User: The target is a putative mutator MutT protein from Peptoniphilus.

Target sequence: MKNYFTLAYIRNLEDKEKFLFLLRNKKKNDINKGKYIGIGGHVEEGESPDQGIDREIFEETGLIVKNKIHCGSVFYRDISGYHETMEVYYVDDYKGVLHECDEGELHWLYPQEFMDLPHWKADEIFLDYVFQGKVFSKMSFLYDKDNLLEVVKE

Starting binder: QRGQRAADELNDDDLELLVSLVLARARRKVGSRGLSREERARAVEAEADKILRKHGYPSLMEHPRLRKVYNRLQ

Predicted starting complex, target first:
Amino acid sequence: MKNYFTLAYIRNLEDKEKFLFLLRNKKKNDINKGKYIGIGGHVEEGESPDQGIDREIFEETGLIVKNKIHCGSVFYRDISGYHETMEVYYVDDYKGVLHECDEGELHWLYPQEFMDLPHWKADEIFLDYVFQGKVFSKMSFLYDKDNLLEVVKE
Amino acid sequence: QRGQRAADELNDDDLELLVSLVLARARRKVGSRGLSREERARAVEAEADKILRKHGYPSLMEHPRLRKVYNRLQ
Repeated sequence: MKNYFTLAYIRNLEDKEKFLFLLRNKKKNDINKGKYIGIGGHVEEGESPDQGIDREIFEETGLIVKNKIHCGSVFYRDISGYHETMEVYYVDDYKGVLHECDEGELHWLYPQEFMDLPHWKADEIFLDYVFQGKVFSKMSFLYDKDNLLEVVKE
Repeated sequence: QRGQRAADELNDDDLELLVSLVLARARRKVGSRGLSREERARAVEAEADKILRKHGYPSLMEHPRLRKVYNRLQ
């Protein structure tokens, strides 16, 4: 159970079609390097995913979450046997001022812009729900490196 | 002054959210290292001030509304 993560997609309050993404470009040995992803990280010992995502958003962006929806759980695995669980959130209300992130560059993007930028293929599938604030419950993905081999929607 | 404005722009509910985040993080970082209750409370408050400053907020001593919320939540 050590590979338990949270991920959030934060809607811009002034342009509700934009969402906040992190371009991972600061770390050498980052599996996400060069890709645009949501805001999140590991769930810590003694912390629920709900608490973890609020902490990660505050730490990485300075934003104080006021309202969010748990959209669903994503189970990733690869052909080597690696697996992780990710709890995915949609955030549509918050306070504070966005600050710089040590892990990369923060960008407000339209969904169409994101689709034309480097990203994980599986993200296209669950973000179809998240961009609309919809619950999908559970999805599973099997990868071989960057190649998405299998999708199961539950 | 610099962080004073950031805190003043938050209503009491938002300050409560901020302090809850800061306090939870400070407690986790300090932990239970065999400190007395008083020692732990001081260490947690020092860590909370560090986190507040990192995010552009005043220290607890510099902002009475923020101090009041902190005292209520600890």

All structures and binding changes here are computed predictions, not observations.

The binder's Leu21 packs against the target's Asp54, Phe58 and Ile64. Is L21F predicted to be deleterious to binding?

Advisor: Yes, strongly. Phe21 keeps the target's Asp54 and Phe58 but loses Ile64, and other contacts rearrange. The rigid ring probably fits this spot less well than leucine. The starting binder remains the reference, the best design so far.

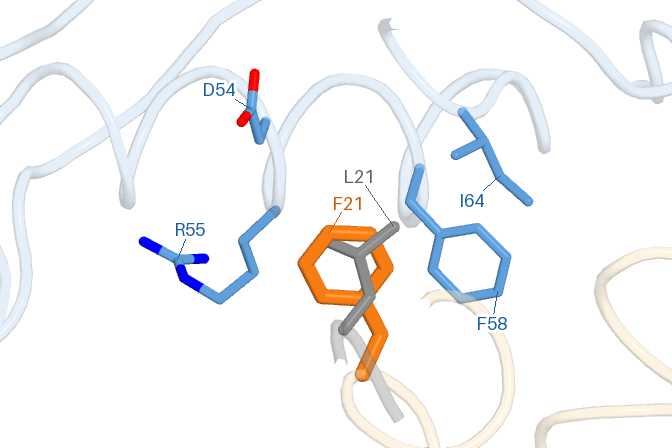
L21F beside the target's Asp54, Phe58 and Ile64, with the old side chain gray, the new one orange and target residues blue. The close-ups each come from a single predicted structure, whose polar contacts are dashed; the text goes by what most predictions agree on, which may be fewer bonds.

User: The binder's Asp14 forms a salt bridge with the target's Lys66 and rests on Lys95. How does D14E affect recognition?

Advisor: Predicted recognition improves. Glu14 keeps both contacts and also packs on Lys66, while the binder's Leu10 gains the target's Lys95. The extra methylene probably lets it lie along the lysine's hydrocarbon stem. This design becomes the reference.

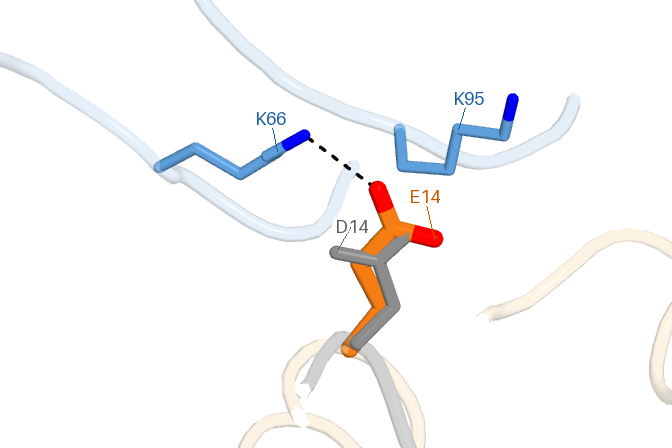
D14E with the target's Lys66 and Lys95.

User: Binder Glu14 meets those lysines, Arg28 pairs with target Glu44 and Glu47, and His55 touches target Phe58. Might a variant with E14F, R28E and H55D bind more poorly?

Advisor: Yes, much poorer binding is expected, with no reliable pose. Glu28 could repel the target's glutamates, and Asp55 would put charge against an aromatic ring, but the mutations' effects cannot be separated. The reference stands.

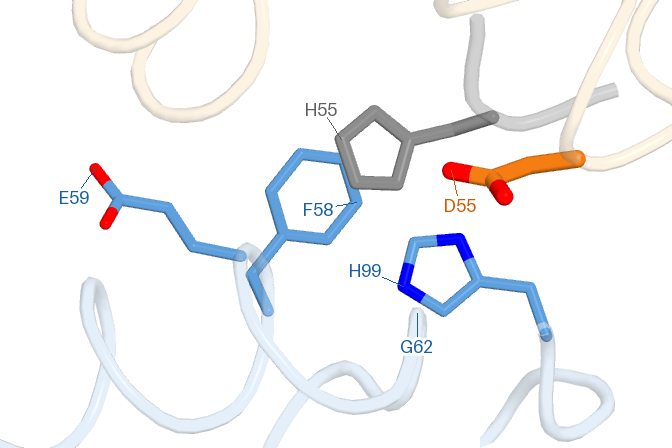
H55D with the target's Phe58, Glu59, Gly62 and His99.

User: What's the likely effect of L18F, L21M and I51Q? Binder Leu18 packs on target Phe58 and Ile64, Leu21 on Asp54 and Phe58, and Ile51 grazes Phe58.

Advisor: Likely a large loss in binding, and the binder cannot be placed with confidence. Reshaping three side chains around the target's Phe58 may spoil the hydrophobic fit. None is carried forward.

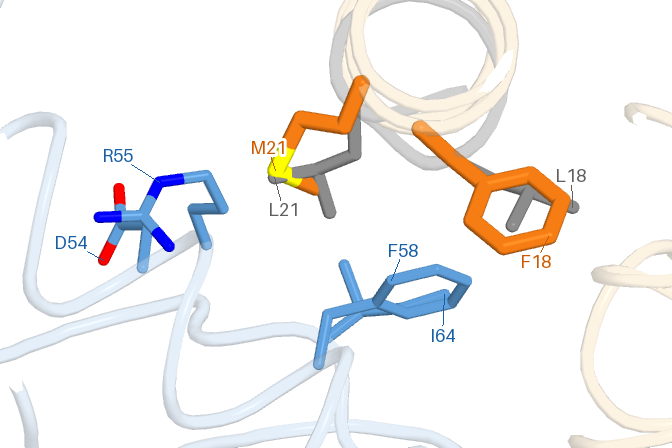
L21M and L18F near the target's Asp54, Phe58 and Ile64.

User: Binder Leu21 lies against target Asp54 and Phe58, while Leu23 has no consistent target contact. Is L21A with L23I deleterious?

Advisor: Yes, severely so in the prediction, which gives no dependable pose. Alanine probably leaves a gap where Leu21 sat, though the helix may also tolerate the beta-branched Ile23 poorly. Both leucines stay.

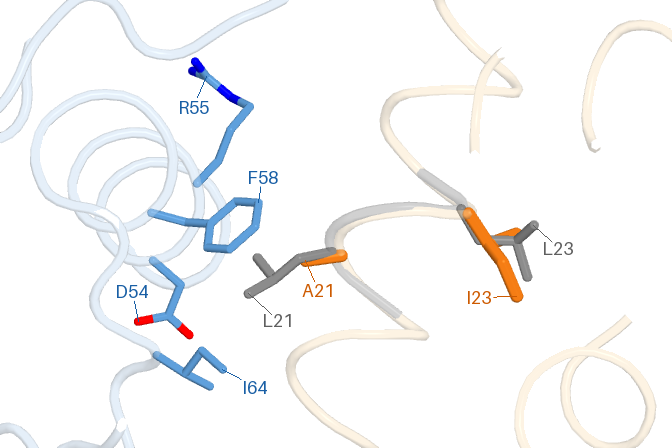
L21A and L23I laid onto the reference pose, with the target's Asp54, Phe58 and Ile64.

User: Help me understand how L17M, L21R and R25N affect recognition. Binder Leu17 touches target Ile64, Leu21 touches Asp54 and Phe58, and Arg25 forms a salt bridge with Glu59.

Advisor: Predicted recognition suffers greatly, and no convincing complex emerges. Arg21 would bring charge into a largely hydrophobic patch, and Asn25 cannot make a salt bridge. Either could contribute, as could Met17. The reference is unchanged.

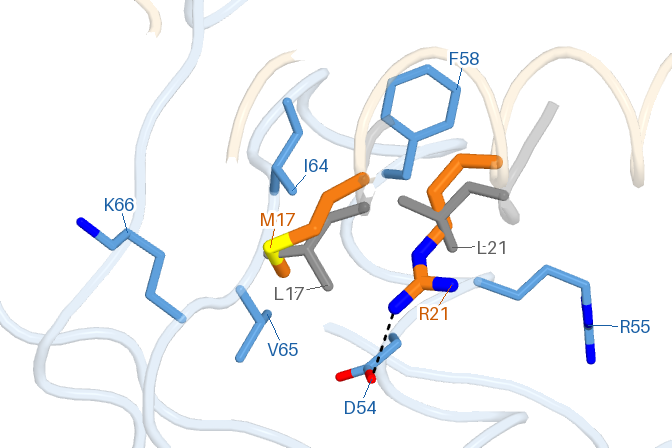
L21R and L17M with the target's Asp54, Phe58, Ile64 and Lys66.

User: Binder Glu9 brushes target Lys95, Glu14 contacts Lys66 and Lys95, and Arg28 pairs with Glu44 and Glu47. Might E9I, E14S and R28Y together weaken binding?

Advisor: Yes, far weaker binding is expected, with the pose left uncertain. Serine is probably too short to cover the lysines, and Tyr28 gives up the charge pairing, but neither is tested alone. All three are dropped.

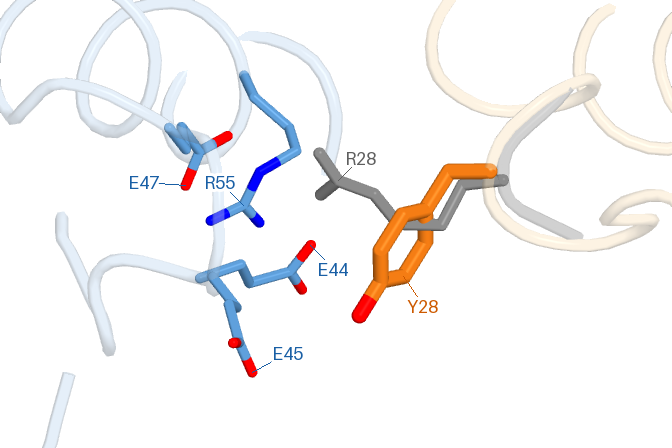
R28Y with the target's Glu44, Glu45, Glu47 and Arg55.

User: What's the likely effect of L18V, where the binder's leucine packs on the target's Phe58 and Ile64?

Advisor: Likely a large loss in binding. Val18 still touches both, so its contact partners alone don't explain this. Neighbouring contacts shift, with binder Leu21 losing target Asp54. Valine is shorter and less suited to a helix, which may change how the binder sits. Leu18 stays.

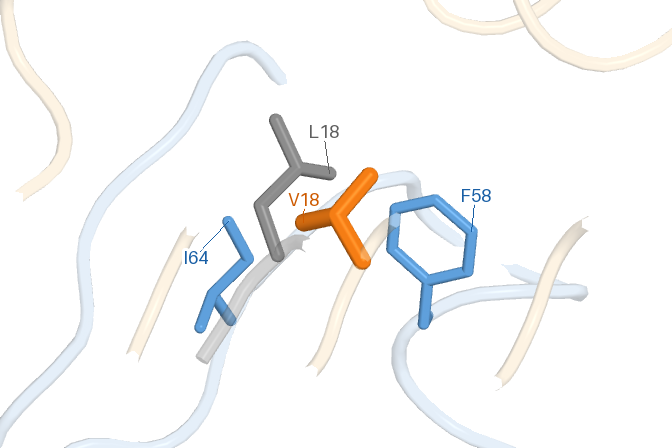
L18V against the target's Phe58 and Ile64.

User: Leu10, in a binder loop, rests on the target's Lys95. Is L10M deleterious?

Advisor: No, it is predicted to be neutral. Met10 keeps Lys95 and reaches the target's Ile64, while binder Arg28 loses its salt bridge to target Glu47. The loop seems to accept either hydrophobic side chain, and the reference keeps leucine.

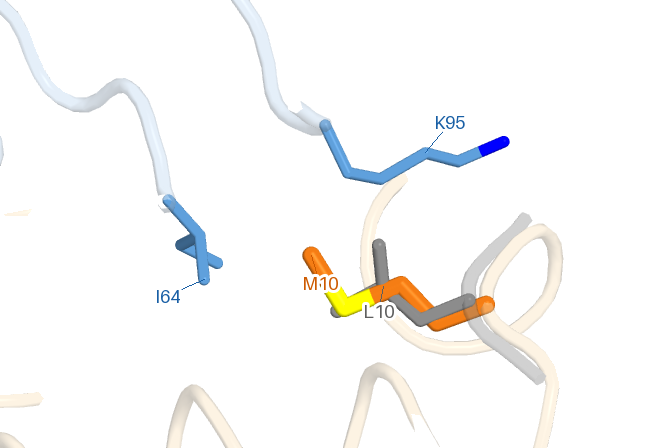
L10M with the target's Ile64 and Lys95.

User: Binder Glu9 only skims target Lys95. Arg28 pairs with target Glu44 and Glu47 but also lies near the positive Arg55. What do E9A and R28H do to recognition?

Advisor: Recognition is predicted to improve. Ala9 still just skims Lys95, and His28 makes only faint contact with Glu44, so those salt bridges appear dispensable. Relief of repulsion from Arg55 may help, as may alanine's preference for helices, but the credit cannot be divided. Both mutations enter the reference.

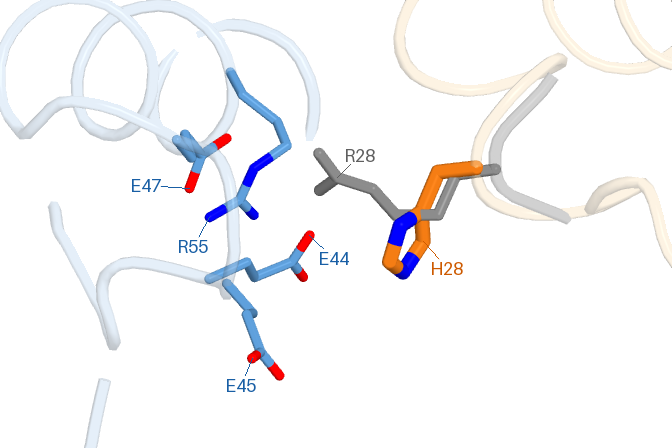
R28H with the target's Glu44, Glu45, Glu47 and Arg55.

User: Binder Ala6 and Ala24 make no lasting target contact. His55 packs on target Phe58 and His99 and hydrogen-bonds to the Phe58 backbone. Might A6Q, A24G and H55F give poorer binding?

Advisor: No, this variant should bind better by the prediction. Phe55 gives up the hydrogen bond but packs on the target's Phe58, Glu59, Gly62 and His99. Gln6 reaches target Val97, while Gly24 stays out of contact. Binder Ile51 now packs on Phe58, and Lys54 pairs with target Asp102. Broader packing plausibly explains the gain, though no mutation is isolated. All three join the reference.

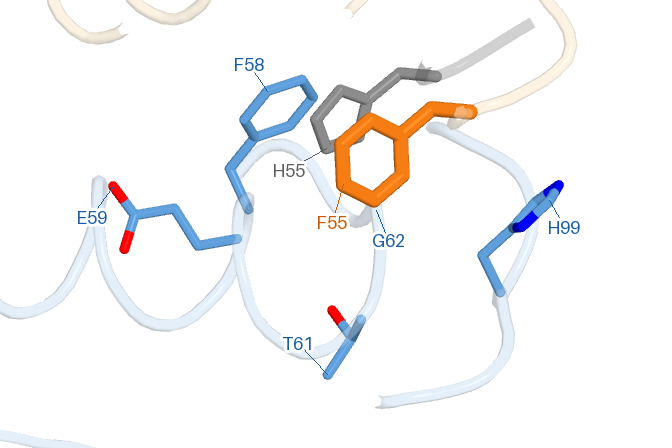
H55F among the target's Phe58, Glu59, Gly62 and His99.

User: What's the likely effect of K54N? Binder Lys54 has that salt bridge with target Asp102 and a backbone hydrogen bond to His99.

Advisor: Likely no real change in binding. Asn54 keeps the backbone hydrogen bond and loses the salt bridge, suggesting that this charge pair adds little. The reference retains lysine.

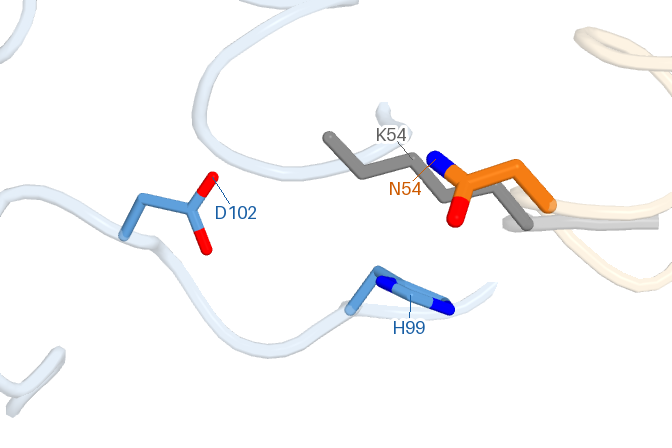
K54N with the target's His99 and Asp102.

User: Binder Glu14 lies on target Lys66 and Lys95, pairing with the former, and Leu17 packs on Ile64. Is E14L with L17V deleterious?

Advisor: Yes, the predicted loss is large. Leu14 touches both lysines without a salt bridge, and Val17 still meets Ile64. However, binder Leu21 trades target Asp54 and Ile64 for Arg55. The helix may have shifted, through either mutation or both. Neither is kept.

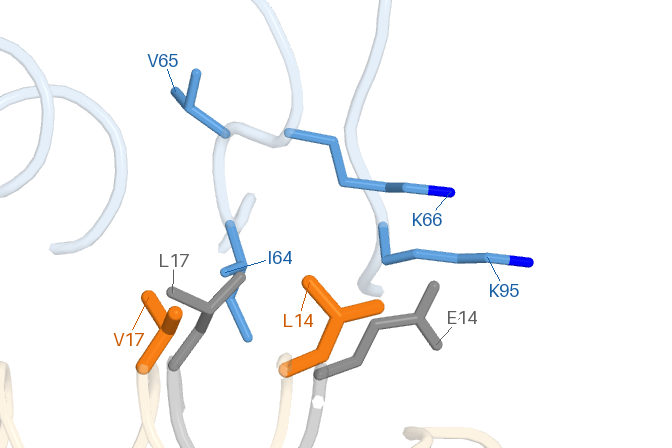
E14L and L17V with the target's Ile64, Lys66 and Lys95.

User: How does recognition respond to E14L with L18N? Binder Glu14 contacts the two target lysines, and Leu18 sits on Phe58 and Ile64.

Advisor: It suffers badly in the prediction, with no trustworthy pose. A polar asparagine is probably a poor match for those hydrophobic residues, although Leu14 may share the blame. The reference holds.

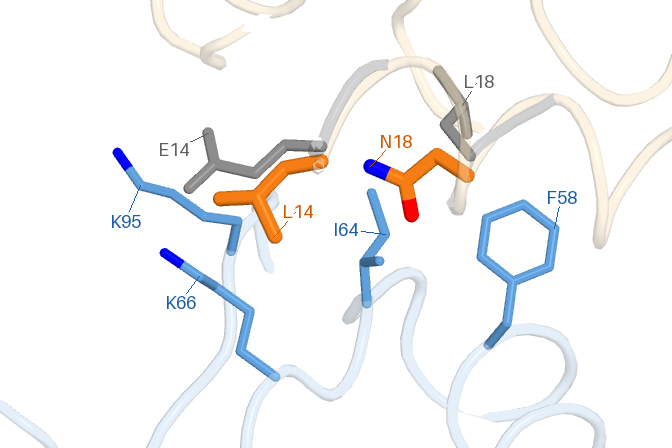
E14L and L18N laid onto the reference pose, with the target's Phe58, Ile64, Lys66 and Lys95.

User: Might E14W bind more poorly? It replaces the binder glutamate that pairs with target Lys66 and packs on Lys66 and Lys95.

Advisor: No, predicted binding is similar. Trp14 packs on the target's Ile64, Lys66, Tyr94 and Lys95, and binder Leu17 gains Lys66. The broad ring probably makes up for the lost salt bridge, so a negative charge is not essential here. The reference keeps Glu14.

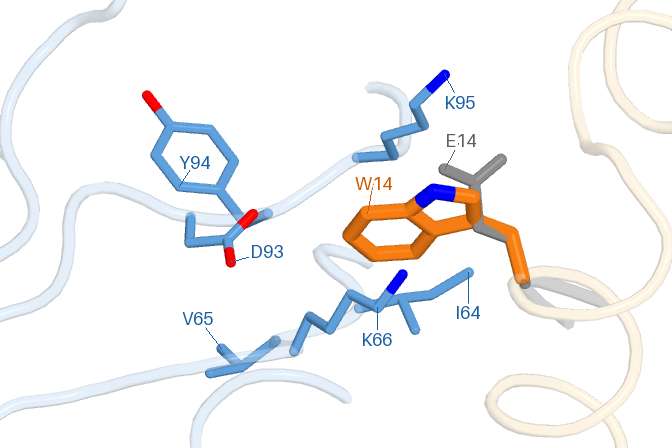
E14W with the target's Ile64, Lys66, Tyr94 and Lys95.

User: Binder Leu17 packs on target Ile64, and Arg25 on Glu59. What's the likely effect of L17R with R25F?

Advisor: Likely a loss in binding. Arg17 keeps Ile64 and hydrogen-bonds to the target's Val65 backbone, while Phe25 packs on Phe58 and Glu59, so the contacts don't explain the decline. Placing arginine near target Lys66, or removing it beside Glu59, may be costly. Neither mutation is adopted.

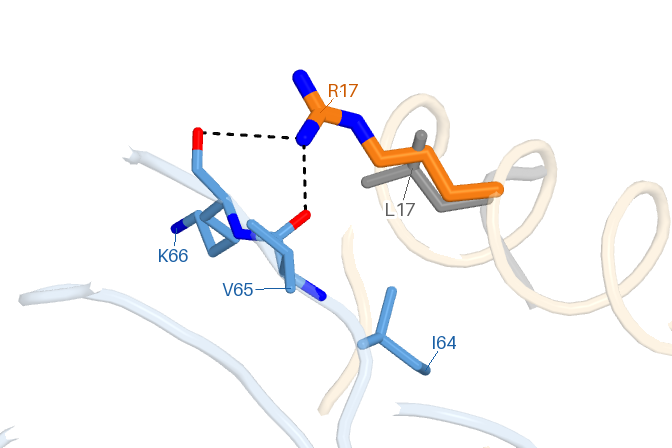
L17R with the target's Ile64, Val65 and Lys66.

User: Which design is best overall, and what does this target want from a binder?

Advisor: The best carries A6Q, E9A, D14E, A24G, R28H and H55F. It is predicted to bind far better than the starting binder, with a confidently modelled interface.

Final binder: QRGQRQADALNDDELELLVSLVLGRARHKVGSRGLSREERARAVEAEADKILRKFGYPSLMEHPRLRKVYNRLQ

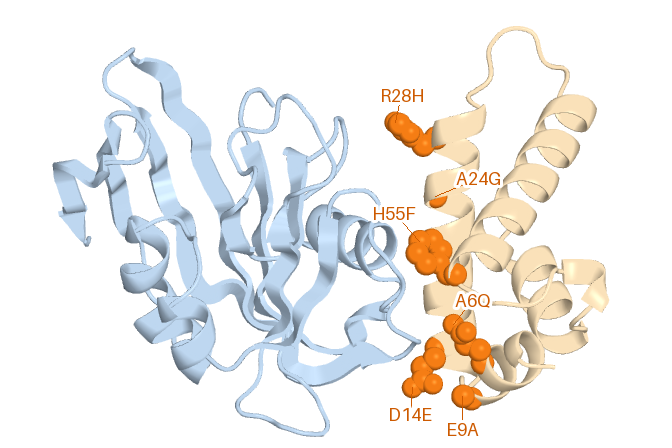
The final complex, with the target pale blue, the binder pale orange and side chains that differ from the start as orange spheres.

The predictions favor a hydrophobic helix face over the target's Phe58 and Ile64, built from binder Leu17, Leu18, Leu21 and Val22 and supported by Ile51 and Phe55 on the next helix. Shape matters, since valine at 18 or phenylalanine at 21 alone brings a large predicted loss. Binder position 14 favors a side chain that can lie along target Lys66 and Lys95, with glutamate and tryptophan doing about equally well.

Around this core, the favored design places Gln6 on target Val97, Arg25 on Glu59 and Phe55 against Gly62 and His99, though their separate contributions are unknown. Binder position 10 accepts leucine or methionine, and the salt bridges from positions 28 and 54 appear optional. The predictions argue against disturbing the three central leucines: every design that replaces one fares worse, whether the substitute is smaller, bulkier, polar or charged, although most of those designs carry other mutations too.